# Side-chain substitutions in a nanobody against a bacterial methylesterase

The target, a protein-glutamate methylesterase/protein-glutamine glutaminase from Actinomycetota (possibly a single domain), is: MVPKCRGRAAGAVTVLTVDDQDVFRTALRELIAATPGFEQAGEAASGAEAIERAAELEPDVVLLDVRMPGMDGIETARRLNRLARPPLVVLISLDPTAAPTTECGAATFVTKQELSTARLHAIWTAHDGGGRPS

The starting binder, a nanobody, is: QVQLQESGGGLVQAGGSLRLSCAASGSISSFFFVGWYRQAPGKQREFVAISFGGQDFGAGSVKGRFTISRDNAKNTVYLQMNSLEPEDTAVYYCNVFDDRDTYWGQGTQVTVSA

Computed backbone of the complex, before any changes:
């Protein structure tokens, strides 16, 4: 049985990574490059930049750090969810207690320690298996 | 605060090997992200190898030749450097990252002669 494919731009799953720290953005870039079927759409160093880039790039996934100066990841997730084509938002943090306690539009929260090629693929598969709005 | 001390650098002939060590002391919240970077004279600092989330990544220029590893009991990160080439000449820095802070060592010089 072959499930009917939903539209998927350019074949690869596109990811926008958002973290205010350059060293960790480098790590995310390498993680995505090592994840089969995924590619980097862009990067952002702040919540405000993330919203602008997501509107422009229309990524499939946003990996979003919770703890950022100014607009934090929780508020950023809320605003991303209000875009015309909302991405799958995955919140990430070193601190497991940073997980949101109320709905913010994020699909899930993953600690930075648990983030891996396998976990990223699993998150997308769970989302894609439930259908991606067209 | 975390203090990082690199060692193991030096002068080596092309084709040789070196093992760099980076000992961490002080309060470390986790050892989940560790890395090695290098900076050659007149060049920008570049990533060499990182270990993150149980996964290791290496820059294309050193892939297959350099291996990052760690000994968590000793709070020490290693870089095994094999098949060294003159182009690997640089100051090598270790790096530890947690959610709020990035910590860097002072660097150790590696010089590879023809």

The site combines the target's helical V23, F24, T26, A27, E30, L31, A34, K112, Q113 and T117 with loop residues Q21, L94 and S116. The binder meets it with all three CDR loops and framework residue F47. Numbering runs sequentially along each chain and follows no antibody scheme.

All structures and binding outcomes here are computed, not measured. Each variant is built on the working design, the best so far, and compared with it.

## F32L, Q55L, F97L and T102E

How do these substitutions affect the binder? The variant probably underperforms the working design by a wide margin.

Binder F32 rests against target L94 and Q113, and binder F97 against target Q21 and F24; leucine offers less surface than either ring. The other substitutions replace side chains that hydrogen-bond to target T117 and Q21. The variant cannot be placed reliably, so no single loss can be blamed.

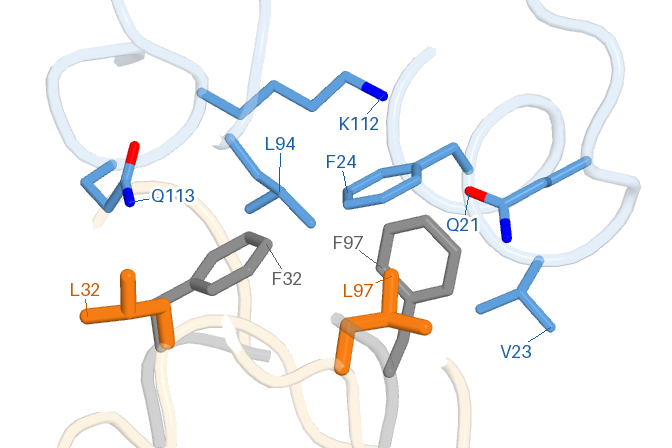
F97L and F32L near target Q21, F24, L94 and Q113, with old side chains gray, new ones orange and target residues blue. The close-ups each come from a single predicted structure, whose polar contacts are dashed; a bond that most other predictions lack is treated as absent in the text.

## F52Y and D99S

Does this variant lose affinity? No, predicted affinity is roughly preserved.

Binder Y52 keeps the ring's contacts with target F24, A27 and L31 and adds a hydrogen bond to the target's K112 backbone. D99S gives up a salt bridge with that lysine but removes a negative charge near target D65. These effects may cancel, and the working design stays.

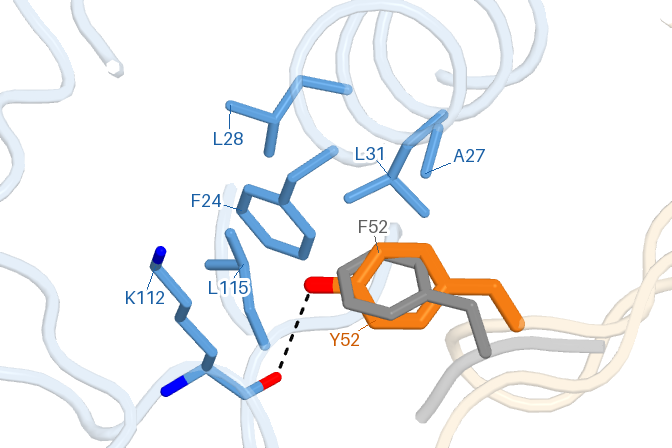
F52Y among target F24, A27, L31 and K112.

## F33M, N95G, F97L and D99V

With only these differences, would binding remain the same? Yes, it is predicted to stay about level.

Binder M33 keeps target V23 but loses A27, and binder L97 keeps target F24 but loses Q21. N95G removes a marginal contact and D99V the salt bridge, while binder F32 gains target F24. Again the salt bridge looks dispensable, perhaps because repulsion from target D65 offsets it. Nothing is carried forward.

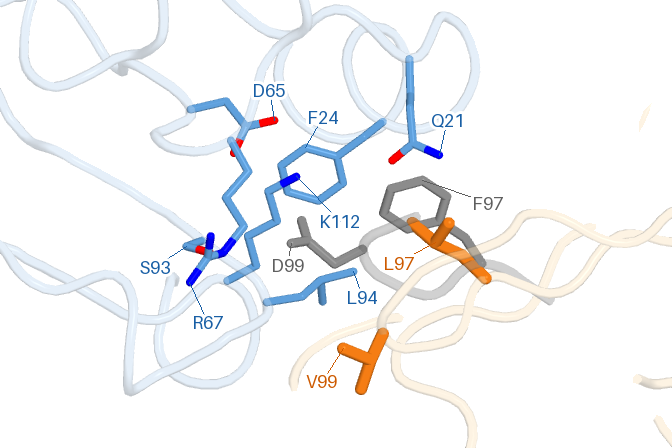
F97L and D99V near target Q21, F24, D65, L94 and K112.

## F32M and N95R

Is this pair an upgrade? No, it is a predicted downgrade.

Binder R95 forms a salt bridge with target D22 and lies against V23. However, binder M32 no longer holds target L94 or Q113, and binder F33 and F52 lose target A27 and L31, respectively. The new charge pair apparently cannot make up for the lost packing.

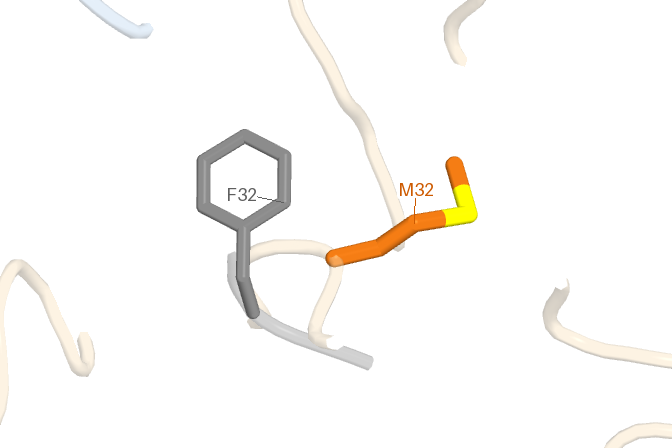
F32M, with the old binder laid onto the new pose and no target residue close enough to draw.

## S30V, F57V, D99V and D101T

Should we expect these to boost binding? No, expect a steep decline.

The variant has no dependable placement. Binder S30 and D101 contribute little contact, and D99V has already appeared in a neutral variant. Suspicion falls on F57V, since valine is probably too short to span target E30, L31 and A34 as the ring does.

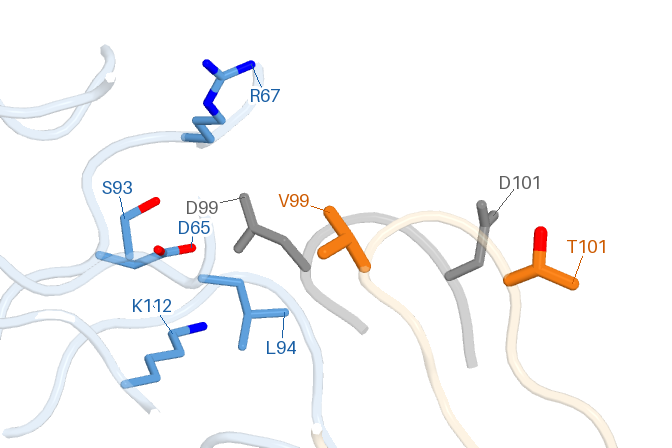
D99V and D101T, shown with target D65, R67, L94 and K112.

## F33W and F57Y

How does enlarging these two aromatic side chains affect the binder? It probably performs far below the working design.

Binder F33 lies against target V23 and A27, and binder F57 further along the same helix. Tryptophan's bulk or tyrosine's hydroxyl may fit poorly there, but without a reliable modelled complex the two cannot be separated.

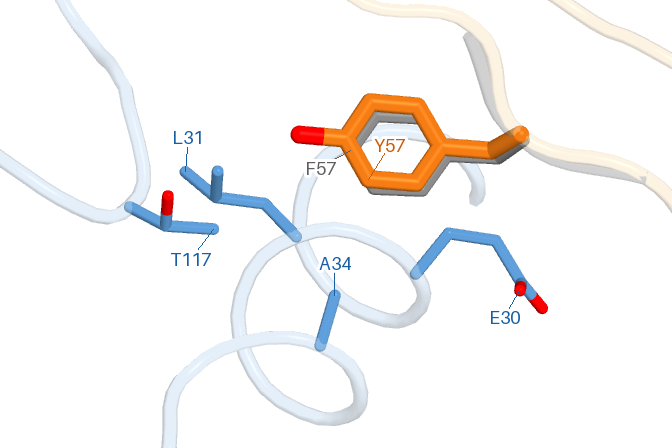
F57Y near target E30, L31 and A34, with the variant laid onto the earlier design's pose.

## S29R, F32Y, G53S and F97D

Does this variant lose affinity? Yes, the predicted loss is large.

No trustworthy binding arrangement emerges. F97D puts a charge where a ring meets target F24, a plausible penalty. G53S adds a side chain close to target Q113, L115 and S116, and F32Y adds a hydroxyl near target L94; either could contribute. Binder S29 has no stable contact to lose.

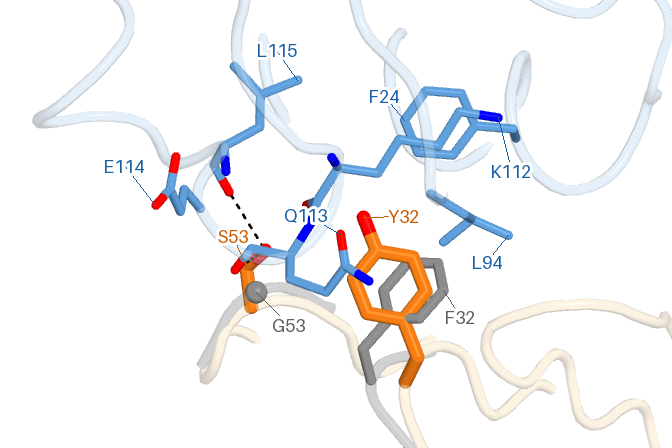
G53S and F32Y near target F24, L94, Q113 and L115.

## I28V, Q55L, F97L and R100N

Would binding remain the same with these substitutions? Yes, modelled binding is about unchanged.

Binder L55 still lies against target S116 but loses the hydrogen bonds to T117. Binder L97 shifts to target L94, R100N loses a backbone hydrogen bond to target Q21, and binder position 28 stays out of contact. Those bonds seem nonessential. Since Q55L and F97L are tolerated here, F32L or T102E becomes the likelier problem in the first variant. The working design is unchanged.

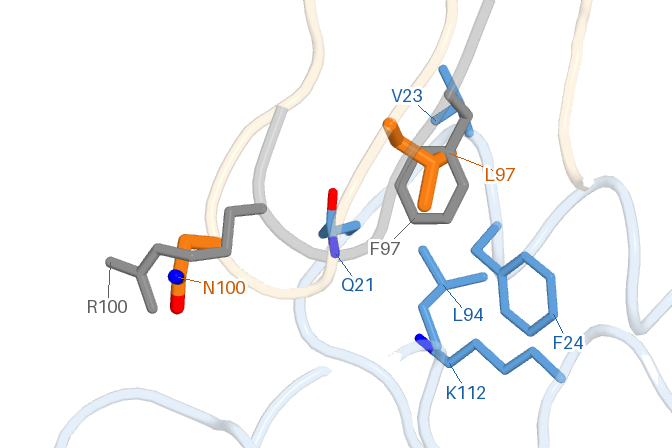
F97L and R100N near target Q21, F24 and L94.

## G53R and F97W

Is this combination an upgrade? No, it is a severe predicted downgrade.

Both substitutions add bulk, one beside the target's Q113–S116 stretch and the other against target Q21 and F24. Crowding is a reasonable inference, though the variant's placement is too uncertain to show it.

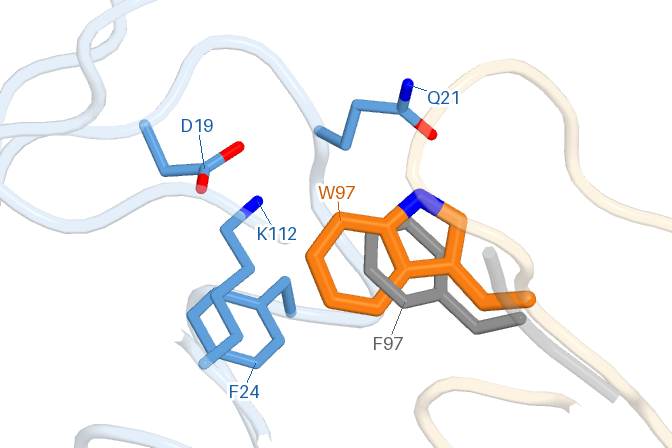
F97W near target Q21, F24 and K112, with the variant laid onto the earlier design's pose.

## S29D and F32R

Should we expect a boost from these charges? No, a decline is likely.

Binder D29 makes no lasting contact. Binder R32 keeps target L94 but loses Q113, and its positive charge may sit poorly near target K112. Binder F33 moves from target V23 and A27 to L94 and K112, while binder F52 loses target F24, suggesting a weaker grip on the helix.

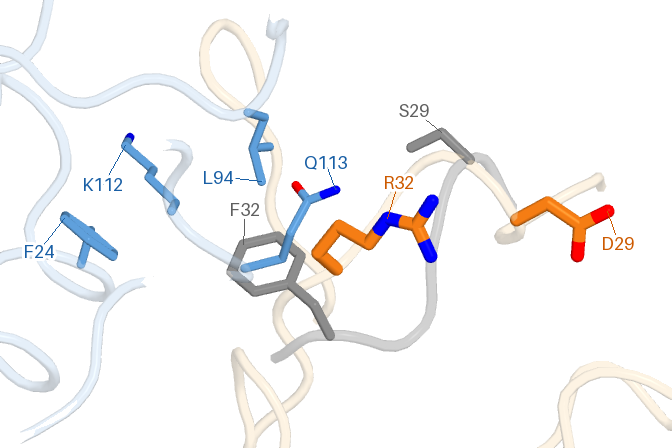
F32R and S29D, shown with target F24, L94, K112 and Q113.

## F32V, F33Y, G58A and R100S

How does this set affect the binder? It probably outperforms the working design, and so replaces it.

Binder V32 keeps target L94 and Q113 and adds K112, suggesting that a compact, branched hydrophobic group suits this spot. Binder Y33 retains target V23 and A27, binder A58 grazes target E30, and binder S100 preserves the backbone hydrogen bond to target Q21. The gain comes despite binder F57 losing target A34 and binder F97 losing target F24. No substitution can take sole credit.

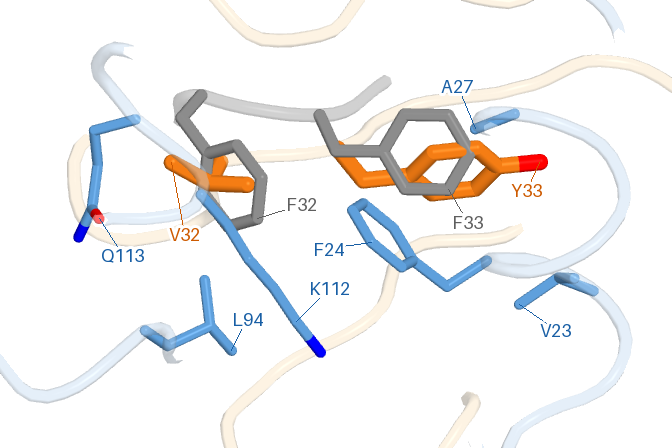
F32V and F33Y near target V23, A27, L94, K112 and Q113.

## V32S, Y33D, F57R and N95Y

Does this variant lose affinity? Yes, predicted affinity falls sharply.

Polar or charged groups replace binder side chains that cover target L94, V23, A27 and L31, while N95Y adds bulk near target V23. The complex cannot be modelled reliably. Loss of hydrophobic packing is the likely reason.

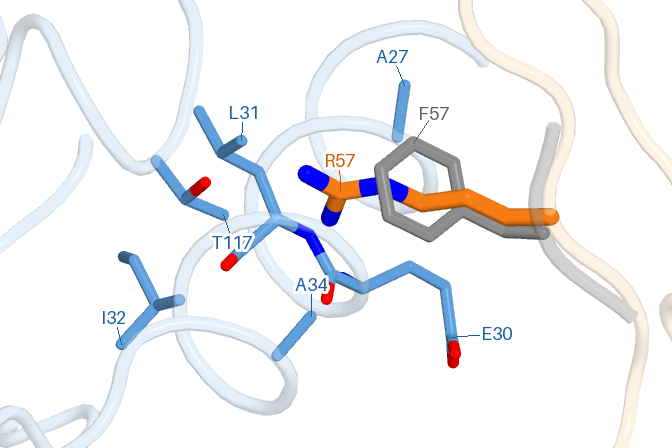
F57R near target A27, E30, L31 and A34, with the variant laid onto the earlier design's pose.

## I50L and S100G

With only these changes, would binding remain the same? No, it is predicted to increase, and both are carried forward.

Binder L50 adds target T26 to the A27 contact that isoleucine makes. Binder F52 trades target L31 for L28 and K112, and binder F57 regains target A34. Hydrogen bonds from binder positions 100 and 102 to target Q21 disappear. A better fit along the helix may outweigh them, though either substitution could be responsible.

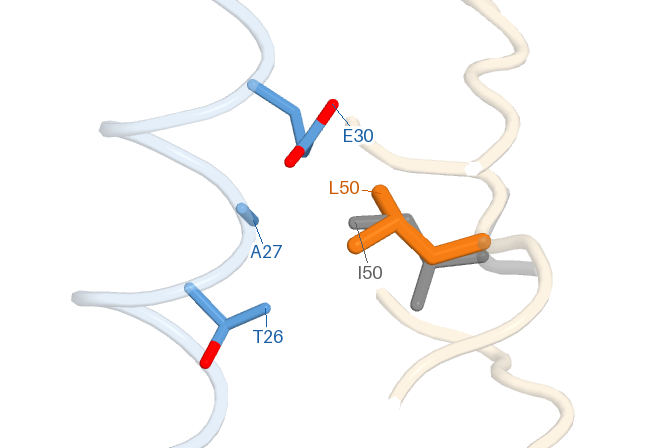
I50L beside target T26, A27 and E30.

## D98H and D101R

Is this pair an upgrade? Yes, it is a predicted upgrade and joins the working design.

Neither binder position holds a steady target contact before or after, so direct contacts do not explain the gain. Elsewhere, binder Q55 adds a hydrogen bond to the target's L115 backbone. Making CDR3 less negative might alter its shape or its long-range electrostatics.

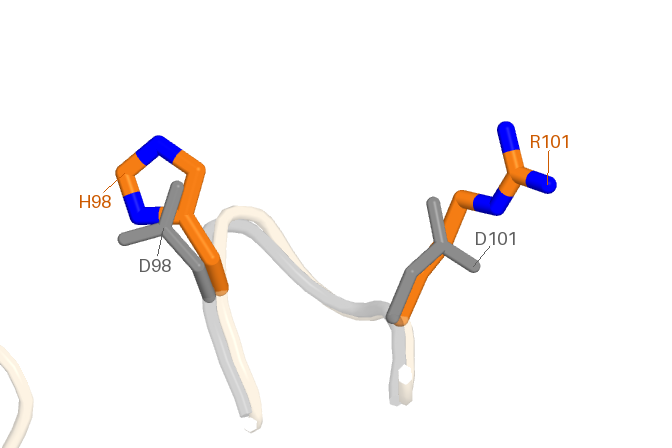
D98H and D101R, with no target residue close enough to draw.

## Y33I and F52M

Should we expect these to boost binding? No, expect a large decline.

Binder I33 still meets target V23 and F24, as tyrosine now does. Binder M52 keeps target F24 and A27 but loses L28 and K112, and binder V32 also loses that lysine. The broad ring at position 52 may be needed to span this patch, although Y33I could share the blame.

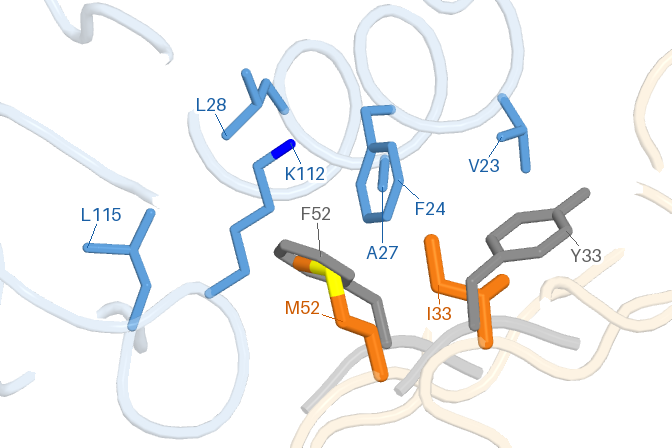
F52M and Y33I near target V23, F24, A27, L28 and K112.

## V32Q and F97W

How does this pair affect the binder? It probably falls far short of the working design.

Binder Q32 loses target K112 and only brushes L94 and Q113. Binder W97 keeps target F24 and L94 but gives up Q21 and V23, and binder Y33 loses target F24. A polar group at 32 and an oversized ring at 97 may both disturb the packing.

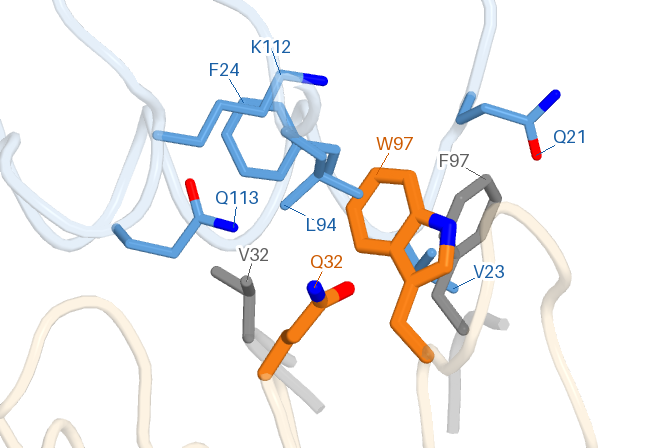
F97W and V32Q near target Q21, V23, F24, L94 and K112.

## What the target wants from a binder

The best design carries F32V, F33Y, I50L, G58A, D98H, R100G and D101R. It has a confidently modelled interface and is predicted to bind far better than the start.

Its sequence is: QVQLQESGGGLVQAGGSLRLSCAASGSISSFVYVGWYRQAPGKQREFVALSFGGQDFAAGSVKGRFTISRDNAKNTVYLQMNSLEPEDTAVYYCNVFHDGRTYWGQGTQVTVSA

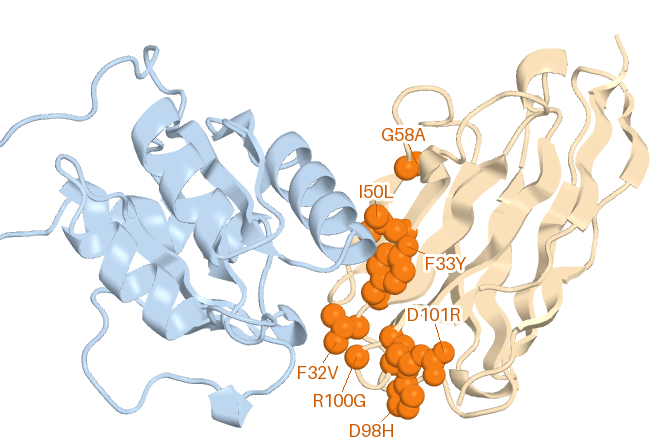
The final complex, with the target pale blue, the binder pale orange and side chains that differ from the start as orange spheres.

The predictions favor close hydrophobic packing along the target's V23–A34 helix. On the binder, that means tyrosine or phenylalanine at 33, F47 and L50 against target T26, an aromatic ring at 52 over target F24 and A27, and F57 across target E30, L31 and A34. Beside target L94, they favor compact valine at binder position 32 and phenylalanine at 97, where leucine can be tolerated.

Polar contacts appear more negotiable. Binder Q55 hydrogen-bonds to target L115 and T117, but variants lacking the T117 bonds or the salt bridge to target K112 can hold level. A less acidic CDR3 is favored at 98 and 101.

The predictions argue against replacing binder F57 or G53, placing tryptophan at 33 or 97, or putting polar or charged groups at 32. Because every variant combines substitutions, these preferences for individual positions remain inferences.